Reading a nanobody interface, one design at a time

The starting design is a nanobody (VHH) of 112 residues that sits against a largely helical face of its target, a nucleotidyltransferase from unclassified Eubacteriales. Structures and binding outcomes alike are computed predictions, with no experiment behind them.

Target sequence: MNSTIILNTIKKYRNNFIEYGISKIGLFGSYINDSNNEESDIDILIKFEEGKKNFDNYISIKFLLEDIFNKKVDLVDEDCIREELKYSILGSVMYV

Starting nanobody: EVQLVESGGGLVQAGGSLRLSCVASGIKDGPGPMAWYRQPPGNERDWVATIGSRETAYADSVKGRFTVSRDNAKNTLYLQMNSLEPEDTATYYCWDLRNPIWGQGTLVTVSS

Co-folded model of the target and the binder:
């Protein structure tokens, strides 16, 4: 599984993610950097629509992505990125 | 079309237990993540729990008292509710994260 397959799959399921309040979704981390292996988690960056950020929407997106890819997903909220990591993540993310 | 039918609701005394079922039909791609929600009388629908392929998450208000499980062979989601409180009174709904539709729900009434 490579970054192109992951991105196209996310694009195919966009309406499901919109249901749970997502305005932006993208891929970063090992799958973008070509450092992934079979045990690598999928690193996904999201941004919630105004007023849609809550724990059940977060859990819904995380569990839906894990079901779709049959892999662990590290779901990161764009608004919660640690400051020292912000430049690296936002500079490499590929949005759908 | 996916259909969700909740059952197992009823009247129970505080401190009691109840097990709810949700039968899903029309699922094409096998079982996906599912959730329980509840709507207290006159109030908005509240999240209860979500079960995925790797883990289950619970609302703080039910943690330790409610357990979600499922039988994928029967396309059935369960909610075991223990140590019930009057605040748990609500219509309970299941929810399919892949196919977001609502069933009719099942009423749980917890009396003191």
């Amino acid at each position: 599984m490579n970054s192109t397959i992951i991105l196209n799959t996310i694009k195919k399921y966009r309406n499901n993610f919109i249901e749970y309040g997502i305005s932006k979704i993208g891929l970063f981390g090992s799958y973008i950097n070509d450092s992934n292996n079979e045990e690598s988690d999928i690193d996904i960056l999201i941004k919630f629509e105004e007023g849609k950020k809550n724990f059940d929407n977060y859990i819904s997106i995380k569990f839906l992505l894990e079901d779709i890819f049959n892999k662990k997903v590290d779901l990161v909220d764009e608004d919660c990125i640690r400051e020292e990591l912000k430049y690296s993540i936002l500079g490499s993310v590929m949005y759908v | 079309e996916v259909q969700l039918v909740e059952s197992g609701g009823g009247l129970v005394q505080a401190g009691g237990s109840l097990r709810l079922s949700c039968v899903a039909s029309g699922i094409k791609d096998g079982p996906g993540p599912m959730a329980w929600y509840r709507q207290p009388p006159g109030n908005e629908r509240d999240w209860v729990a979500t079960i995925g392929s790797r883990e289950t998450a619970y609302a703080d208000s039910v943690k330790g008292r409610f357990t979600v499980s499922r039988d994928n062979a029967k396309n059935t989601l369960y909610l075991q509710m223990n140590s019930l409180e009057p605040e748990d009174t609500a219509t309970y709904y299941c929810w399919d994260l892949r196919n977001p539709i609502w069933g009719q729900g099942t009423l749980v009434t917890v009396s003191s």

Residues are numbered sequentially along each chain, not by an antibody scheme. The binder's P33 in CDR1 and T50 and E55 in CDR2 gather around target F63, while framework W47 rests on target F55 and D56. In CDR3, W95 and L97 meet target Y20, and R98 forms a salt bridge with target D67. Each design makes one or more swaps in the baseline, meaning the best design so far.

1. Problem: Binder E55 in CDR2 packs against target F63, close to the like charge of target E66. Is the E55->L design predicted to bind more or less avidly than the baseline? Solution: Less avidly. Leucine keeps the F63 contact and removes the charge conflict, but binder W95 and L97 stop packing on target Y20, and binder T50 leaves target I59. These losses may outweigh the relief. The baseline stays.

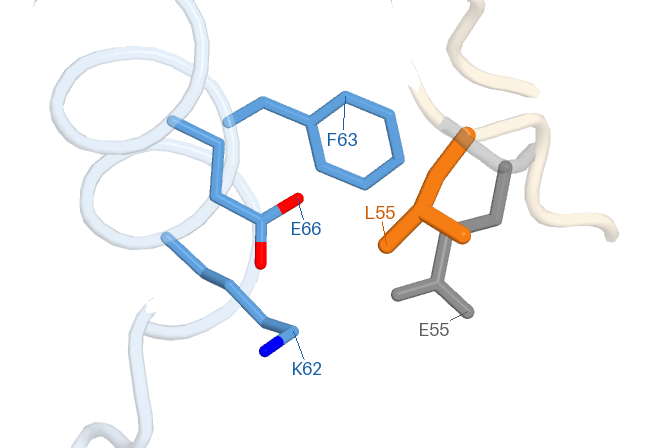
E55->L near target K62, F63 and E66, with the old side chain gray, the new one orange and target residues blue. The close-ups each come from a single predicted structure, whose polar contacts are dashed; the discussion ignores those that don't recur across predictions.

2. Problem: Binder P33 rests on target F63, L64 and D67, T50 rests on target I59 and F63, and S53 grazes target E66 and D67. With P33->A, T50->E and S53->Y together, would predicted binding remain the same? Solution: No, it would decrease. All three gain hydrogen bonds: A33 through its backbone to target D67, E50 to target S60, and Y53 to the backbone of target N70. Yet CDR3 loses packing on target Y20. No single swap can be blamed, and none is kept.

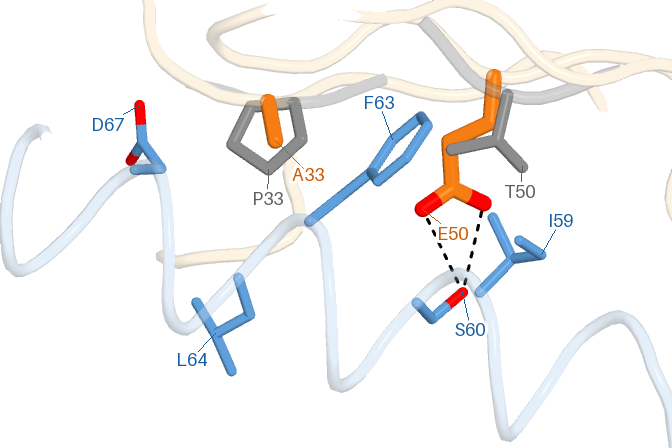
P33->A and T50->E beside target I59, S60, F63, L64 and D67.

3. Problem: Binder W95 in CDR3 packs against target Y20 and hydrogen-bonds to it. Classify the predicted effect of W95->L on binding as increased, decreased or unchanged. Solution: Essentially unchanged. Leucine makes no lasting target contact, which suggests that the tryptophan's contacts add little in this setting. The baseline keeps W95.

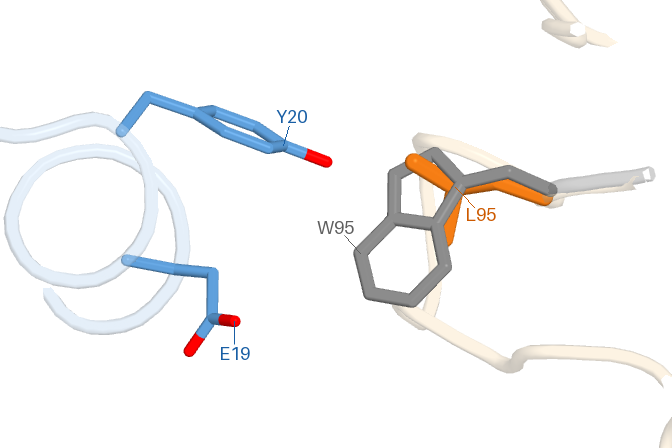
W95->L beside target E19 and Y20.

4. Problem: Binder P33 lies on target F63, L64 and D67, and S53 skims target E66 and D67. Binder R98 packs on target L64, pairs with D67 and bonds through its backbone to N16. Do P33->A, S53->R and R98->K together give more or less avid predicted binding? Solution: More avid. R53 adds a salt bridge to target D67, bonds to its backbone and packs on target N70. K98 preserves the arginine's contacts, and A33 gains a backbone hydrogen bond to D67. Surrounding this acid with complementary partners plausibly helps, though the swaps share the credit. This design becomes the baseline.

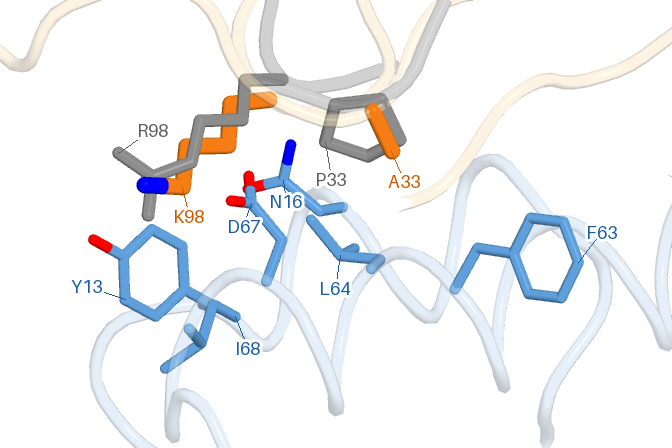
R98->K and P33->A with target Y13, N16, F63, L64, D67 and I68.

5. Problem: Binder G52 in CDR2 only brushes target F63. If G52->S were the sole difference, would predicted binding remain the same? Solution: No, it would decrease sharply. Serine packs on F63, but binder W95 loses packing on target E19 and Y20, and binder L97 loses its backbone bond to target N16. Even a small side chain here may shift the binder's seating. Glycine stays.

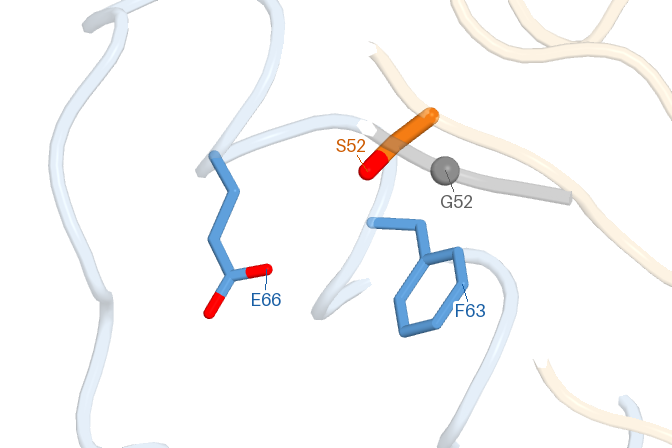
G52->S beside target F63 and E66.

6. Problem: Binder G32 in CDR1 has only glancing contact with target D67. Classify the predicted effect of G32->H as increased, decreased or unchanged binding. Solution: About unchanged. Histidine hardly reaches D67 either, so the ring seems to find no partner. The swap is set aside.

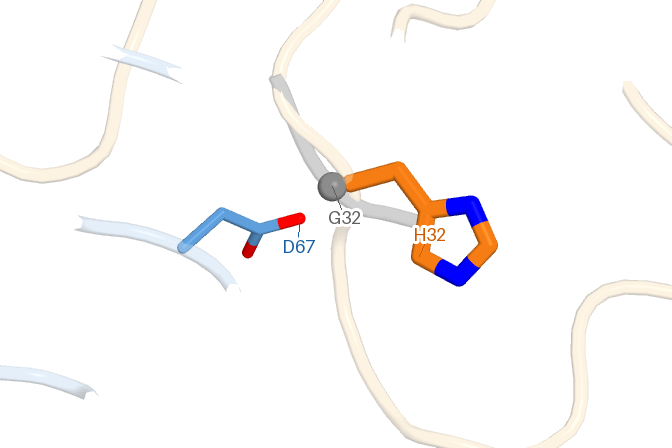
G32->H near target D67.

7. Problem: Binder L97 in CDR3 packs on target S60 and L64, and its backbone bonds to target N16 and Y20. Is the L97->Q design expected to bind more or less avidly? Solution: Much less avidly. Glutamine hydrogen-bonds to S60 but gives up L64 and the backbone bond to Y20, while binder W95 and K98 also lose packing. The new polar bonds apparently cannot replace leucine's fit. L97 stays.

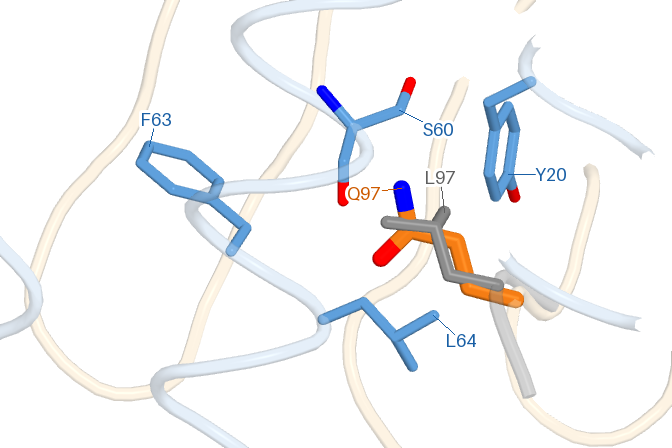
L97->Q among target Y20, S60, F63 and L64.

8. Problem: Binder G32 sits at the fringe of target D67. If G32->R were the only change, would predicted binding remain the same? Solution: Yes, roughly. Arginine could pair with an aspartate, but here it scarcely meets D67. An opposite charge nearby does not guarantee a salt bridge, and the baseline stands.

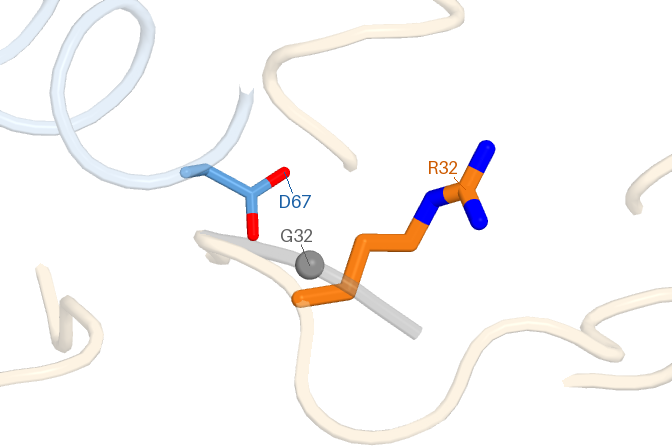
G32->R near target D67.

9. Problem: Binder L97 lies against target S60 and L64, with backbone bonds to target N16 and Y20. Classify the predicted effect of L97->I on binding. Solution: Decreased. Isoleucine packs on Y20, S60 and L64, but the N16 bond disappears, as does binder W95's packing on target E19 and Y20. Branching next to the backbone may disturb the loop, so shape seems to matter as well as hydrophobicity. Leucine is retained.

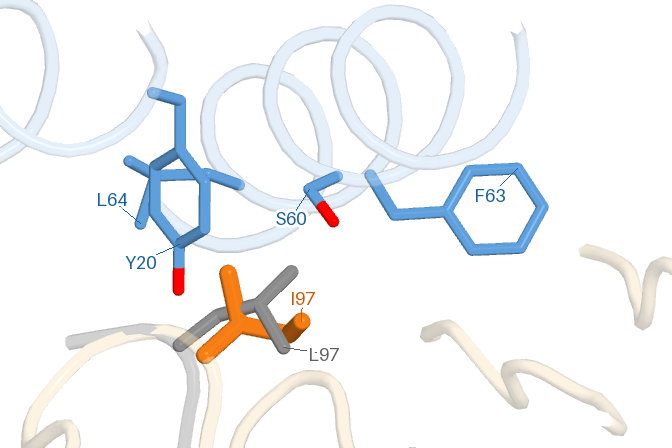
L97->I among target Y20, S60, F63 and L64.

10. Problem: In the baseline, binder P100 in CDR3 only grazes target N16 and E19. Is the P100->V design predicted to bind more or less avidly? Solution: About equally avidly. Valine settles against E19, but that added contact seems too modest to matter. The baseline is unaltered.

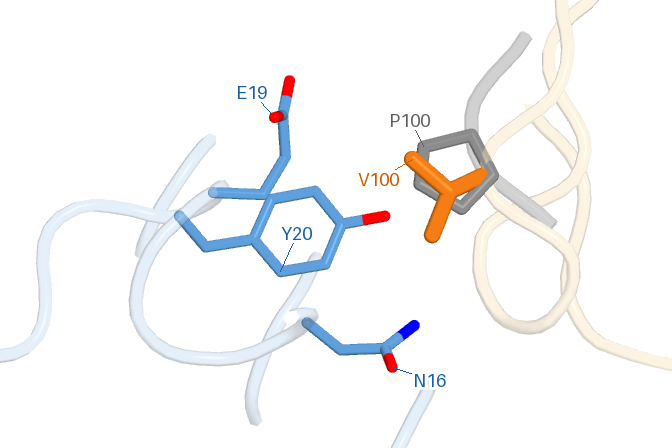
P100->V beside target N16, E19 and Y20.

11. Problem: Binder P100 again starts at the edge of target N16 and E19. With P100->I alone, would predicted binding remain the same? Solution: No, it would increase. Isoleucine packs on target N15, N16 and E19, although binder L97 loses touch with target L64. One carbon larger than valine, it probably covers this helix surface better, since even polar residues offer carbon atoms to pack against. This design becomes the baseline.

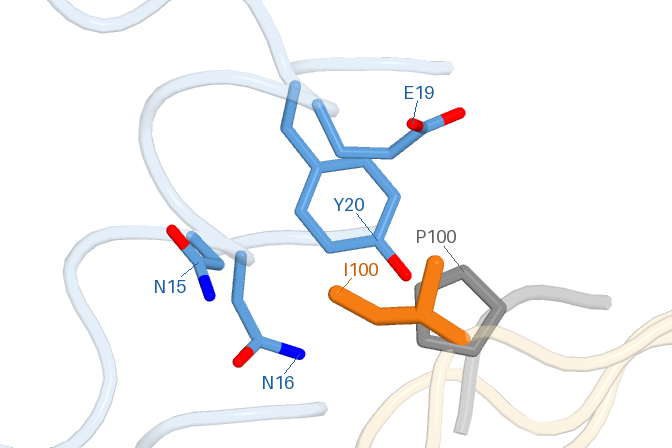
P100->I beside target N15, N16, E19 and Y20.

12. Problem: Binder I100 now rests on target N15, N16 and E19. Classify the predicted effect of I100->F on binding. Solution: Greatly decreased. Phenylalanine keeps those neighbors and reaches target Y20 too, while binder W95 loses its packing on E19. The rigid ring may crowd a site that suits a medium aliphatic side chain. I100 stays.

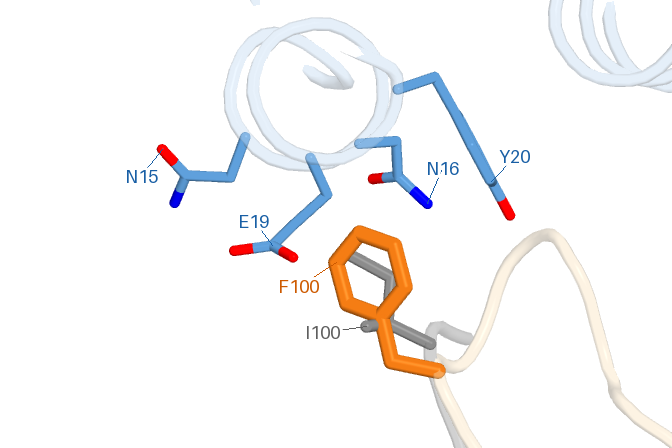
I100->F beside target N15, N16, E19 and Y20.

13. Problem: Binder K28 in CDR1 has no lasting target contact, and A33 touches target F63 and bonds to D67. Binder K98 packs on target Y13 and L64, bonds to N16 and pairs with D67. Do K28->T, A33->P and K98->R together give more or less avid predicted binding? Solution: About equally avid. T28 stays clear of the target, P33 trades the backbone bond for packing on L64 and D67, and R98 keeps the salt bridge. Undoing two swaps from design 4 costs little, hinting that binder R53 mattered most there, though it is never tested alone. The baseline holds.

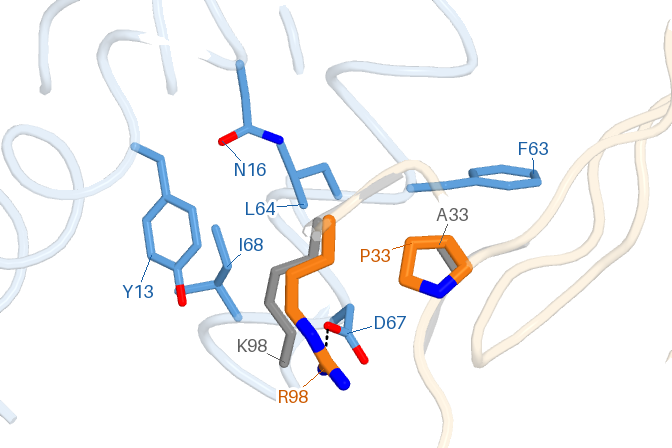
K98->R and A33->P with target Y13, N16, F63, L64, D67 and I68.

14. Problem: Binder I51 in CDR2 makes only slight contact with target F63. If I51->Y were the only difference, would predicted binding remain the same? Solution: Yes, approximately. Tyrosine engages F63 no better, and binder R53 loses packing on target D67 at no evident cost. This side chain probably contributes little to the interface. The swap is not kept.

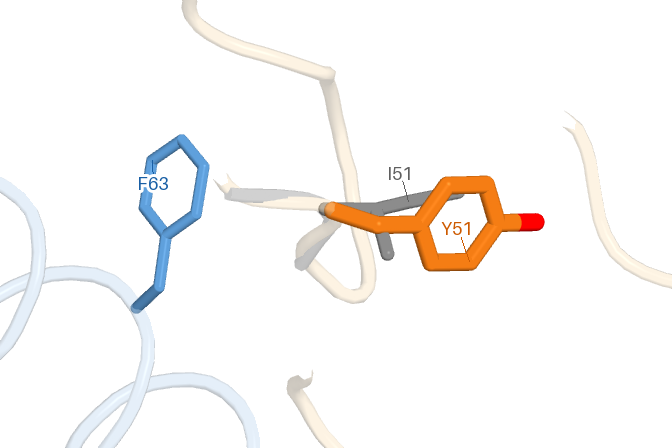
I51->Y near target F63.

15. Problem: Binder G52 brushes target F63, A57 in CDR2 packs on target I59 and F63, and D96 in CDR3 skims target Y20. Classify the predicted effect of combining G52->S, A57->I and D96->N. Solution: Decreased binding. S52 packs on F63, I57 exchanges I59 for target F55, and N96 remains marginal. Serine is the likely suspect given design 5, but the contacts do not explain why the loss is milder here. The baseline stands.

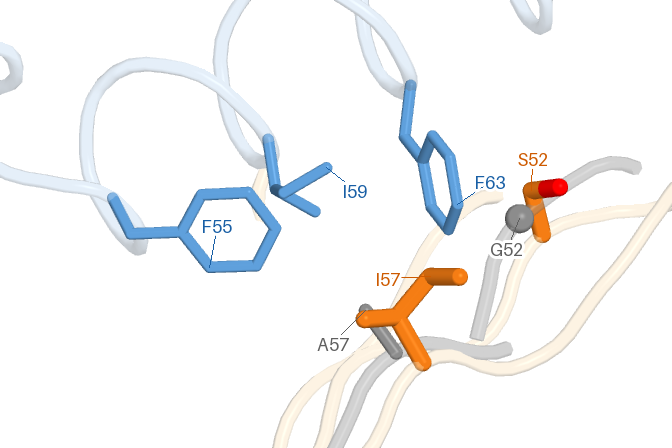
A57->I and G52->S beside target F55, I59 and F63.

16. Problem: Binder I51 lies just at the margin of target F63. Is the I51->L design expected to bind more or less avidly? Solution: About equally avidly. As with tyrosine, the F63 contact stays faint and binder R53 loses packing on target D67, again suggesting a tolerant position. I51 remains.

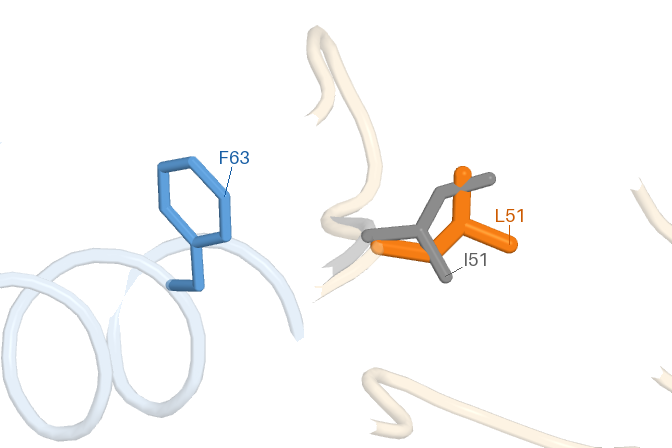
I51->L near target F63.

17. Problem: Binder R54 in CDR2 packs on target K72, L97 lies on target Y20 and S60, and K98 pairs with target D67. With R54->H, L97->K and K98->E, would predicted binding remain the same? Solution: No, it would decrease steeply. H54 leaves K72 and only brushes target N70. K97 gains a salt bridge to target D56 and a hydrogen bond to S60, but E98 puts a negative charge beside D67, which also loses contacts with binder A33 and R53. Repulsion is a plausible cause, though the swaps are not separated. None is kept.

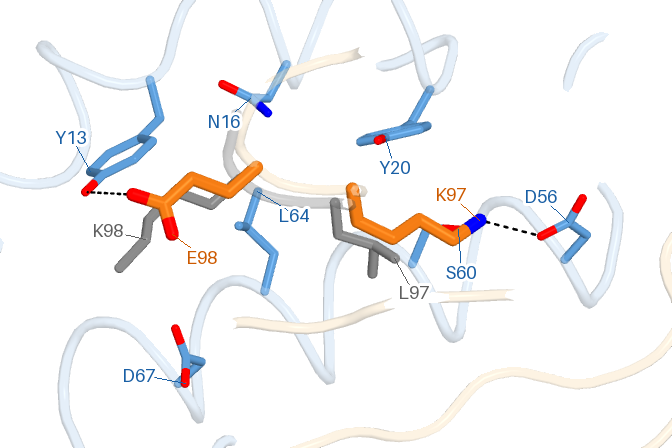
L97->K and K98->E among target Y13, N16, Y20, D56, S60, L64 and D67.

18. Problem: Binder T50 packs on target I59 and F63, G52 grazes F63, and L97 rests on target Y20 and S60. Classify the predicted effect of T50->N, G52->Y and L97->G together. Solution: Greatly decreased binding. No reliable bound arrangement emerges, so new contacts cannot be described. Added bulk at 52 and the missing leucine are both reasonable suspects, given the earlier single swaps. The baseline stays.

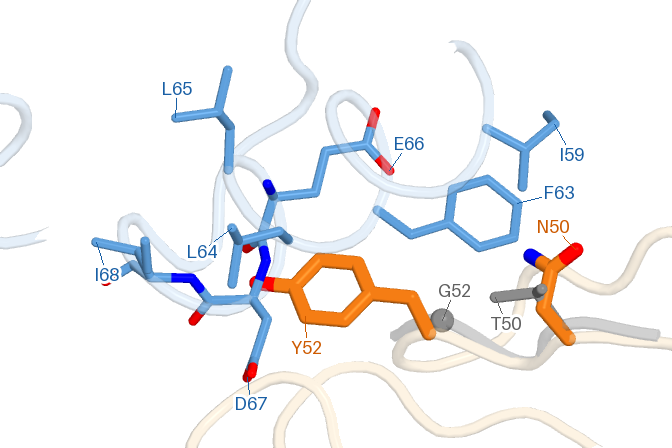
G52->Y and T50->N, laid onto the earlier design's pose, beside target I59, F63, L64, L65, E66, D67 and I68.

The best design overall is design 11, which carries P33->A, S53->R, R98->K and P100->I. It is predicted to bind better than the start, with a confidently modelled interface.

Final nanobody: EVQLVESGGGLVQAGGSLRLSCVASGIKDGPGAMAWYRQPPGNERDWVATIGRRETAYADSVKGRFTVSRDNAKNTLYLQMNSLEPEDTATYYCWDLKNIIWGQGTLVTVSS

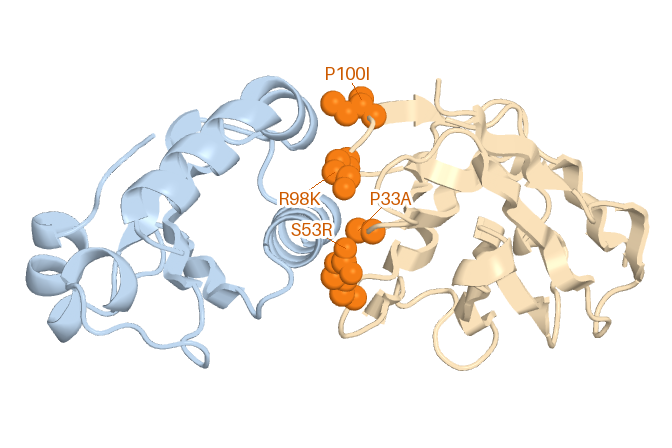
The whole final complex, with the target pale blue, the binder pale orange and side chains that differ from the start as orange spheres.

For this target, the predictions favor positive side chains around its D67: arginine at binder position 53, and lysine or arginine at 98. They favor leucine at 97, whose backbone bonds to target N16 and Y20, and isoleucine at 100, lying across target N15, N16 and E19. Target F63 is cradled by binder A33, T50, E55 and A57, with glycine preferred at 52, while framework Y37 and W47 meet target D56. Binder positions 32 and 51 tolerate the swaps tried but gain nothing.

The predictions argue against a side chain at 52, glutamine or isoleucine at 97, phenylalanine at 100 and leucine at 55. Less certainly, they also disfavor an acid at 98. Extra contacts alone do not bring better predicted binding, so each swap is best judged by what the whole interface keeps.